# Substitutions at a nanobody interface with a dioxygenase

The nanobody covered a patch of its target, a dioxygenase, made up of a short helix, a proline-rich loop and neighbouring strand and loop residues. All structures and effects on binding described here were computed, not measured.

Target sequence: MDHIVLNVRDVERALTWYTEKLGLEVVRVEEWRARTVPFPSVRLNSSTIIDFFSTSKLPDDASNAPTNLNHFCVVVDPTILSELIVSGHFTAEEIVQPPCKRFGARGDGTSLYVRDPDGNEVEVRYYPWNPDDAVQKVHI

Starting nanobody sequence: EVQLVESGGGLVQAGGSLRLSCAASGSTFGILLMGWYRQAPGKQRVVVASILTSGRTNYSNSVKGRFTISRDNAKNTVYLQMNSLKPEDTAVYYCWLLHLKYGAYWGQGTQVTVSS

Predicted structure:
């Protein structure tokens, strides 16, 4: 996957949330603030980014208009998820569901569901740790 | 597999103190964090406090300054010292943990009742 695009009401607020809550690096933020590019992004990994499009069409309140995208999932190391929980990065209002077992692309993993300031639901998960994964070095 | 054994709940008057304990046994290698959730009657289960194996802690705003979480890594035991208890602290308190391989585990819960 190359990228996804999120509609947000406030791009600076979205950047702050994804950088501070998920620890993601910004992409083209200085260029966007200088108005040399139309939108900024955050980086998920070497091959994938999330773009933020500003829109005034999102409701201010909890309108019950259904969204087509239910949620998206990012995979982290188990130690990163435990650090995110303890650092207090997620408020009680941001936590949709406490850590639980869920099926995903690599089988069952442990997932935390959080909601960003614009109502996008993000699943943050880790898969069972394997000693072979810890010693494996992969070029990407 | 991991087993959790909670203790230390009970009835206490407002302004009093209680100390909860939770011991993990079984496959305890790989525990990333331990902590406490609570559930008041008719309400959702919410976080109270969490602690990493490194000793780093987090508290909900409603308990900061009154509750202290601590851990004995040699015993795989977590403690919750609850001071200055209020009637609003009345709940079932659940010990829980995250395991590197096996995911989340929950205790059976222990009742804490704070009388006014």
């Amino acid at each position: 996957m190359d990228h996804i695009v999120l509609n947000v009401r406030d791009v600076e607020r979205a950047l702050t949330w994804y950088t501070e809550k998920l620890g993601l690096e910004v992409v083209r933020v200085e260029e966007w603030r200088a108005r040399t590019v139309p939108f900024p992004s955050v980086r998920l990994n070497s091959s994938t980014i999330i773009d933020f499009f500003s829109t005034s069409k999102l409701p201010d309140d909890a309108s019950n208009a259904p969204t087509n995208l239910n949620h998206f999932c990012v995979v982290v190391d188990p130690t990163i998820l435990s650090e995110l929980i303890v650092s207090g990065h997620f408020t009680a209002e941001e936590i949709v569901q406490p850590p639980c077992k869920r099926f995903g692309a690599r089988g069952d993993g442990t997932s935390l569901y959080v909601r960003d300031p614009d109502g996008n639901e993000v699943e943050v998960r880790y898969y069972p740790w394997n000693p072979d994964d810890a010693v494996q070095k992969v070029h990407i | 597999e991991v087993q959790l054994v909670e203790s230390g709940g009970g009835l206490v008057q407002a302004g009093g103190s209680l100390r909860l304990s939770c011991a993990a046994s079984g496959s305890t290698f790989g525990i990333l964090l331990m902590g406490w959730y609570r559930q008041a009657p008719g309400k959702q289960r919410v976080v109270v406090a969490s602690i990493l194996t490194s000793g780093r802690t987090n508290y909900s705003n409603s308990v900061k300054g009154r509750f202290t979480i601590s851990r004995d890594n040699a015993k795989n035991t977590v403690y919750l010292q609850m001071n200055s208890l209020k009637p609003e602290d009345t709940a079932v308190y659940y010990c829980w943990l995250l395991h590197l391989k096996y995911g989340a585990y929950w205790g059976q819960g222990t009742q804490v009742t704070v009388s006014s």

Numbering is sequential along each chain and follows no antibody scheme. Initially, binder L32, L33, L52 and N58 lay along the target helix, while binder Y37, W96 and A104 covered target P98 and P99. Binder H99 and L100 made backbone hydrogen bonds to target Y126 and W129, respectively. Each step modified the best design so far, called the parent sequence.

## Step 1: R to W at position 56

In CDR2, R56 only grazed target E83, V86 and S87. With tryptophan there, predicted binding was weaker, and the parent sequence was kept. No reliable pose emerged; the rigid indole may have been hard to accommodate beside the helix.

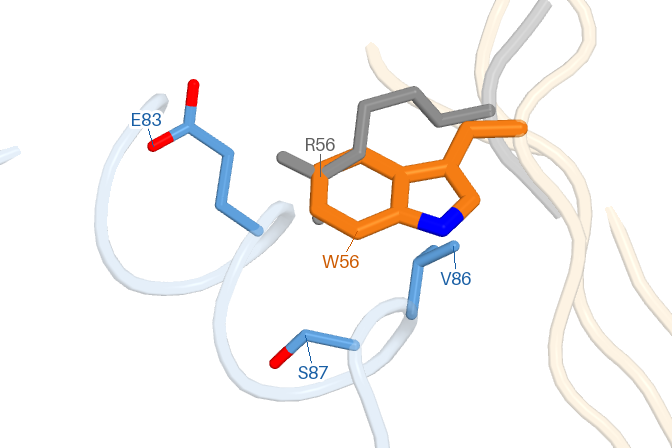
R to W at position 56 near target E83, V86 and S87, with the old side chain gray, the new one orange and target residues blue. The close-ups each come from a single predicted structure, whose polar contacts are dashed; the discussion ignores those that don't recur across predictions.

## Step 2: L to G at position 98, G to L at position 103

Both CDR3 residues lightly touched target T110 and Y126, and L98 also brushed target I85 and P99. The variant ranked far lower and was discarded. It could not be placed confidently, perhaps because one substitution left a cavity or the other caused crowding.

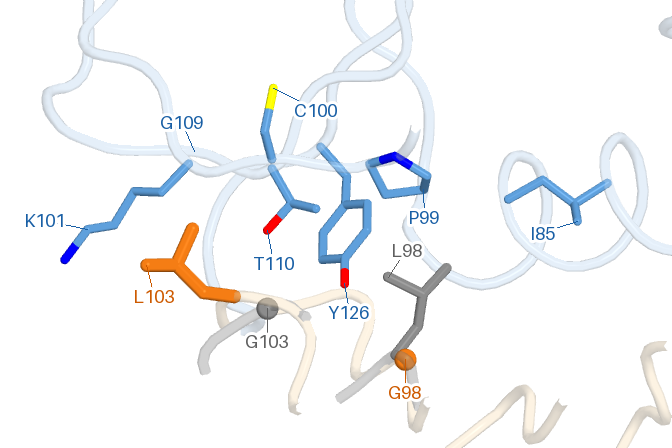
L to G at position 98 and G to L at position 103, overlaid on the parent pose near target I85, P99, T110 and Y126.

## Step 3: R to G at position 56

Glycine removed the side chain that skimmed target E83, V86 and S87. Predicted affinity was essentially unchanged, so the parent sequence stayed. G56 retained only marginal contact with target V86, suggesting that the arginine contributed little.

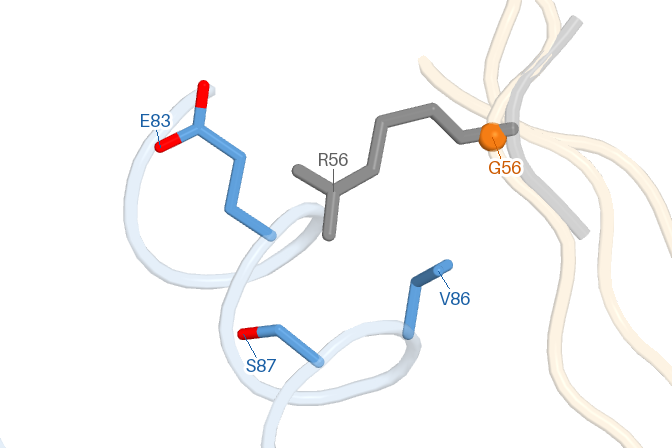
R to G at position 56, with target E83, V86 and S87.

## Step 4: L to F at position 98

An aromatic ring replaced the leucine loosely bordered by target I85, P99, T110 and Y126. Predicted affinity decreased sharply, and leucine was retained. There was no dependable pose to inspect, but the space between helix and strands may have been too narrow for the ring.

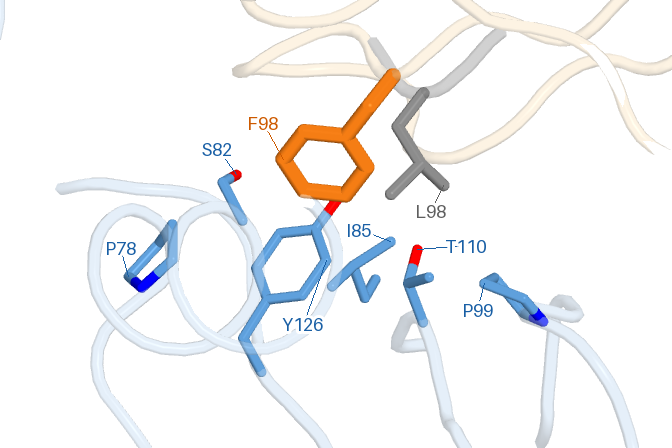
L to F at position 98, among target S82, I85, P99, T110 and Y126.

## Step 5: G to A at position 103

Alanine added a methyl group where G103 just reached target T110 and Y126. This variant was predicted to bind worse and was dropped. Its placement was uncertain; the loop may need glycine's small size or backbone flexibility.

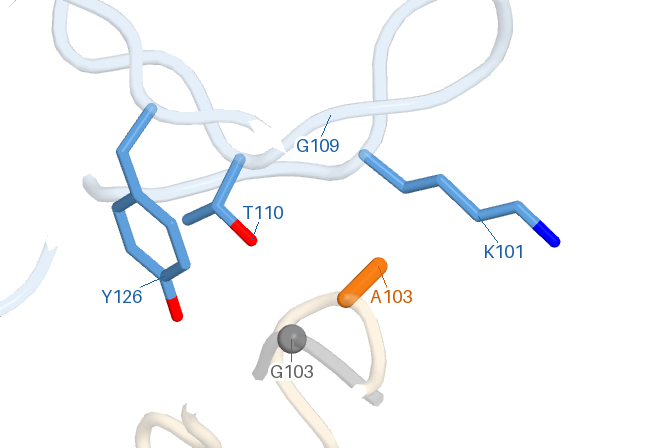
G to A at position 103, with target K101, G109, T110 and Y126.

## Step 6: L to R at position 100, A to V at position 104

In CDR3, L100 rested against target P78 and W129, sharing a backbone hydrogen bond with the latter, while A104 touched target P99. Predicted binding was stronger, and the variant became the parent sequence.

R100 kept only the contact with target P78, but V104 spanned target P99, C100 and T110. Binder W106 gained a hydrogen bond to the target P99 backbone, and binder L32 reached target T79. Valine's branched side chain plausibly filled more of the surface, although neither substitution was tested alone.

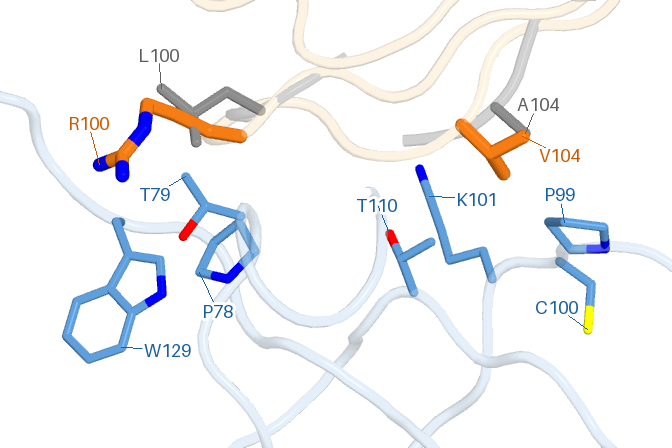
L to R at position 100 and A to V at position 104, with target P78, P99, C100, T110 and W129.

## Step 7: W to M at position 96

At the base of CDR3, W96 lay against target P99. The methionine variant ranked higher and was carried forward. M96 scarcely reached that proline, and binder L32 lost its contact with target T79, so the contacts did not explain the gain.

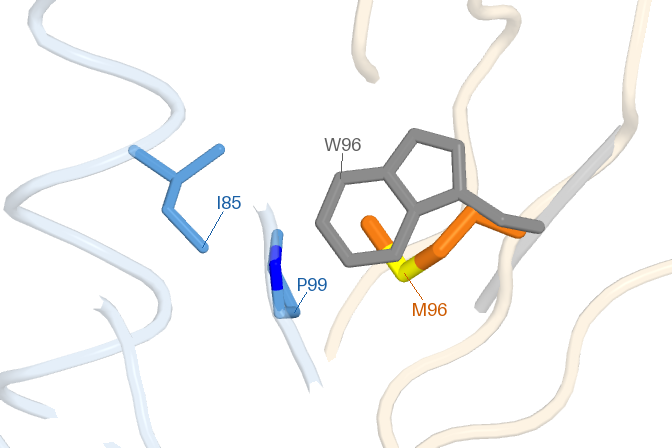
W to M at position 96, with target I85 and P99.

## Step 8: L to P at position 33, L to V at position 52

Both leucines faced the target helix: L33 in CDR1 contacted its I85, and L52 in CDR2 its S82 and V86. Predicted affinity increased, and both substitutions entered the parent sequence.

P33 now met target S82 and V86, and V52 met target V86 and S87. Binder S50 packed against target V86 and hydrogen-bonded to its backbone, while the binder T53 backbone bonded to target E83. Binder L32 and N58 lost their respective contacts with target P78 and V86. Together, the smaller side chains may have let CDR2 settle closer to the helix.

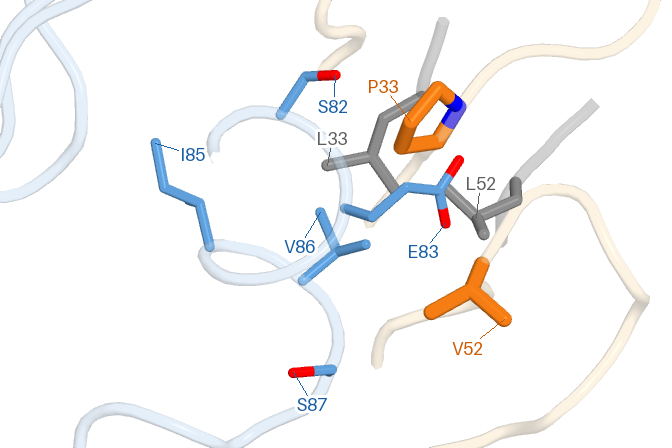
L to P at position 33 and L to V at position 52, with target S82, E83, I85, V86 and S87.

## Step 9: V to F at position 104

V104 covered target P99, C100 and T110. Phenylalanine made predicted binding much weaker, and valine stayed. F104 kept those contacts and added target K101, but binder W106 lost its hydrogen bond and packing along the helix shifted. The ring probably gained local contact by displacing other parts of the interface.

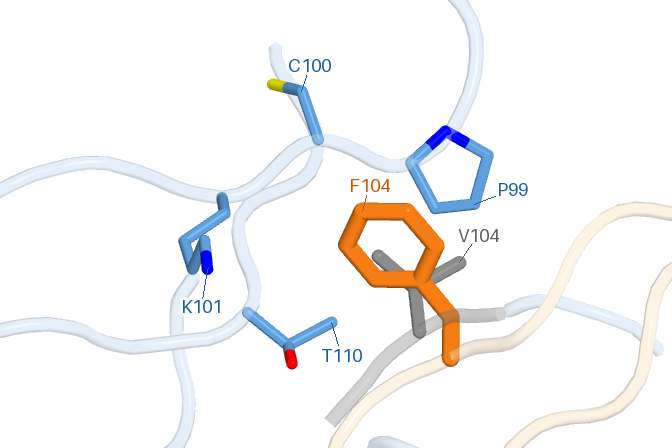
V to F at position 104, with target P99, C100, K101 and T110.

## Step 10: S to M at position 50, N to D at position 58

In CDR2, S50 touched target V86 and hydrogen-bonded to its backbone, while N58 lay against target S87. The pair ranked far lower and was rejected. No trustworthy pose was found. Methionine lacks serine's hydroxyl and aspartate adds a charge, so either could have been responsible.

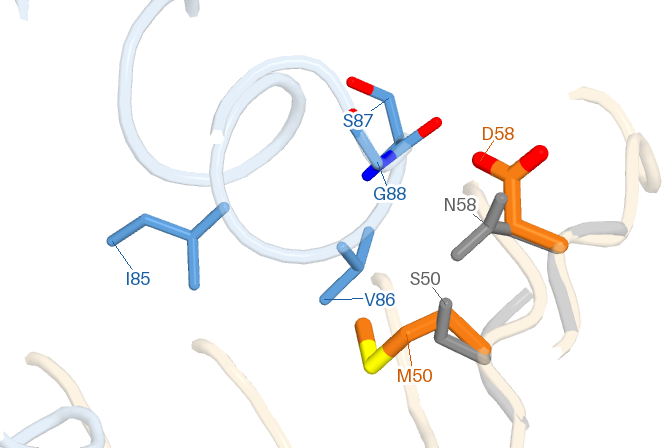
S to M at position 50 and N to D at position 58, overlaid on the parent pose near target V86 and S87.

## Step 11: N to S at position 58, L to D at position 98

N58 contacted target S87, and L98 by now packed against target S82 and I85. A large decrease in predicted affinity left the parent sequence in place. The binding mode was unresolved. Burying a carboxylate in largely nonpolar surroundings was a likely cost, though an effect of serine could not be excluded.

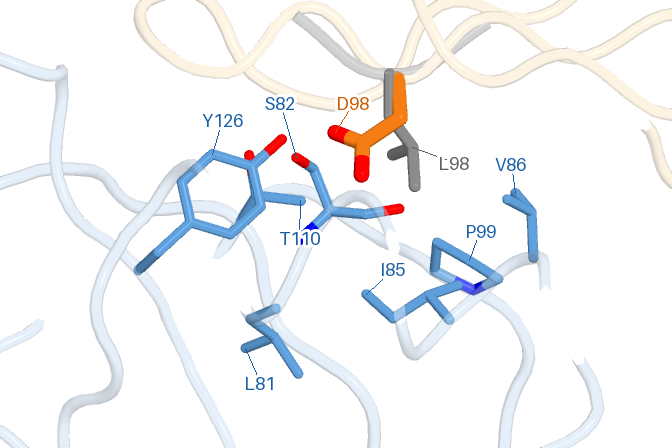
L to D at position 98, overlaid on the parent pose near target S82, I85, P99 and Y126.

## Step 12: R to F at position 100

In the current parent sequence, R100 contacted target P78 and W129, hydrogen-bonded to target T79 and shared a backbone hydrogen bond with target W129. The phenylalanine variant was predicted to bind far worse and was set aside. It yielded no convincing pose. Phenylalanine lacks arginine's polar groups, but that alone need not explain the drop.

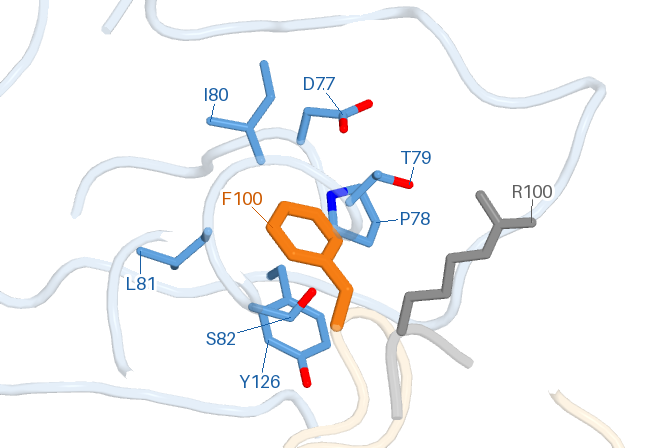
R to F at position 100, overlaid on the parent pose near target P78, T79 and Y126.

## Step 13: R to E at position 100, V to A at position 104

These substitutions reversed the charge beside target P78, T79 and W129 and shortened the side chain over target P99, C100 and T110. Predicted binding was much weaker, and neither was kept.

E100 still hydrogen-bonded to target T79 but lost target W129, and A104 hardly reached target P99. Binder T53 and W106 each lost a hydrogen bond. Reduced packing at position 104 probably contributed, but its effect could not be separated from that of the charge reversal.

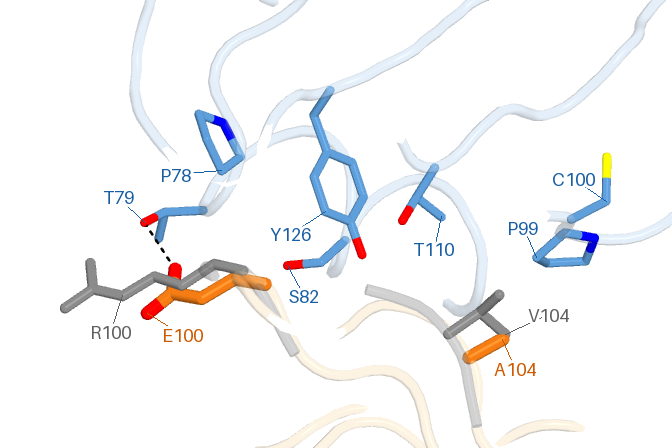
R to E at position 100 and V to A at position 104, with target P78, T79, P99, C100 and T110.

## Step 14: S to I at position 50, H to Y at position 99

Binder S50 hydrogen-bonded to the target V86 backbone, and the backbone of binder H99 bonded to target Y126. The variant ranked far below the parent sequence and was abandoned. No reliable complex was modelled. As in step 10, a larger nonpolar residue at position 50 may have disrupted the close polar contact, though tyrosine could also have mattered.

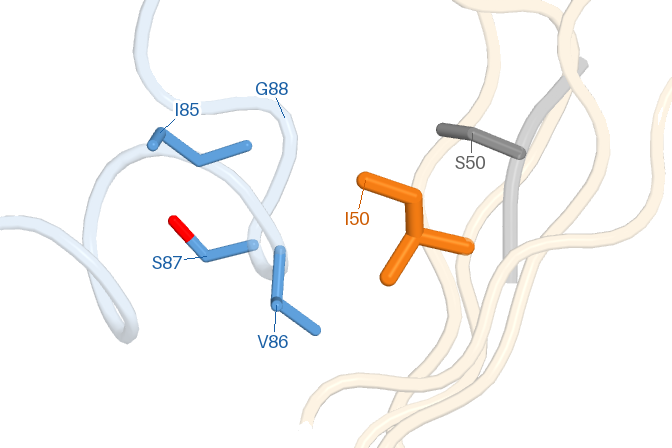
S to I at position 50, with target I85, V86, S87 and G88.

## Step 15: R to Y at position 100, V to L at position 104

R100 engaged target P78, T79 and W129, and V104 sat on target P99, C100 and T110. The ranking hardly moved, and the parent sequence remained.

Y100 packed against all three of arginine's partners and kept the backbone bond to target W129, though not the hydrogen bond to target T79. L104 covered target P99 and C100, while binder W106 lost its hydrogen bond. An aromatic residue could thus fit at position 100 in this pairing, leaving step 12 unexplained.

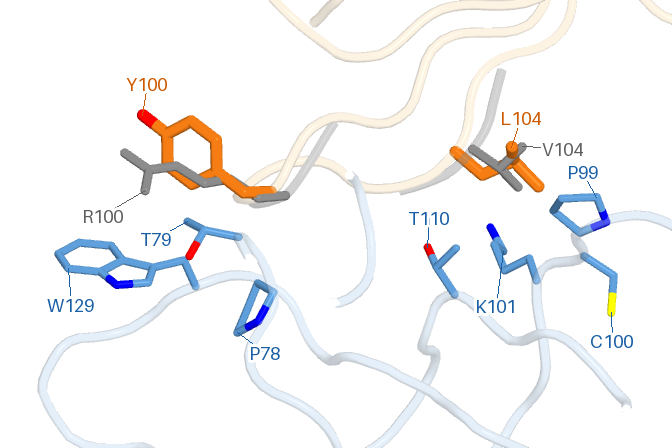
R to Y at position 100 and V to L at position 104, with target P78, T79, P99, C100 and W129.

## Step 16: P to L at position 33, R to P at position 100

P33 touched target S82 and V86, while R100 bridged target P78, T79 and W129. Predicted binding was comparable, and the substitutions were not adopted.

L33 added target I85, and P100 preserved both the target P78 contact and the backbone bond to target W129. Binder L32 gained helix contacts as binder S50 lost its hold on target V86. These gains and losses may have balanced.

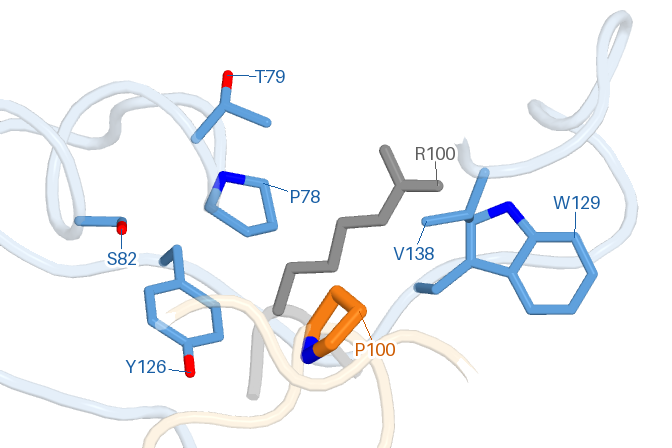
R to P at position 100, with target P78, T79, Y126 and W129.

## Step 17: I to V at position 51

In CDR2, I51 made only glancing contact with target V86. Valine left predicted affinity about level and was not carried forward. V51 was equally peripheral, suggesting that the removed carbon mattered little to the interface.

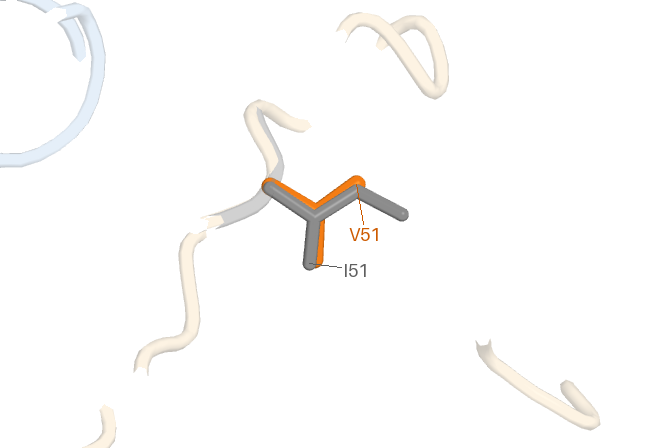
I to V at position 51, with no target residue close enough to be drawn.

## The final design and what the predictions favor

The best design came from step 8 and carried P33, V52, M96, R100 and V104. It ranked far higher than the starting nanobody, and its interface was predicted with moderate confidence.

Final sequence: EVQLVESGGGLVQAGGSLRLSCAASGSTFGILPMGWYRQAPGKQRVVVASIVTSGRTNYSNSVKGRFTISRDNAKNTVYLQMNSLKPEDTAVYYCMLLHRKYGVYWGQGTQVTVSS

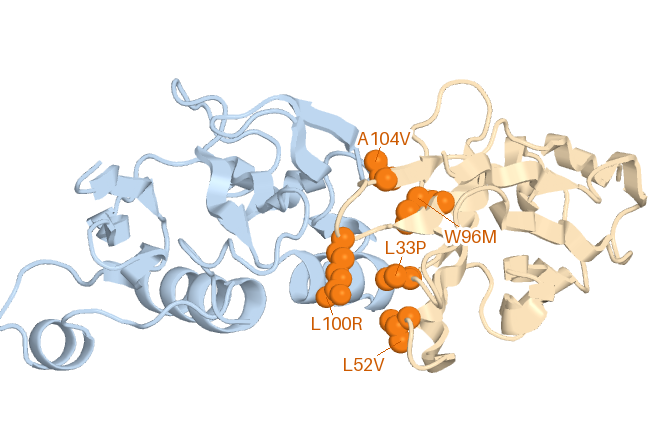
The final complex, with the target pale blue, the binder pale orange and side chains that differ from the start as orange spheres.

Along the target helix, the predictions favored compact residues at binder positions 33 and 52, with binder S50 and T53 hydrogen-bonding to target V86 and E83. Over the target's P98 and P99, they favored a medium aliphatic side chain at binder position 104, alongside the framework aromatics Y37 and W106. In CDR3, leucine at position 98 and glycine at position 103 outranked every variant that replaced them. Binder positions 99 and 100 supplied backbone hydrogen bonds to target Y126 and W129. Arginine suited position 100, although tyrosine and proline were tolerated in paired substitutions.

The predictions argued against tryptophan at binder position 56, phenylalanine at 98, 100 or 104, and added bulk at 103. On the less direct evidence of paired substitutions, they also disfavored larger nonpolar residues at 50, glycine or aspartate at 98, and glutamate at 100. Overall, they favored close-fitting side chains that left the backbone hydrogen bonds within reach.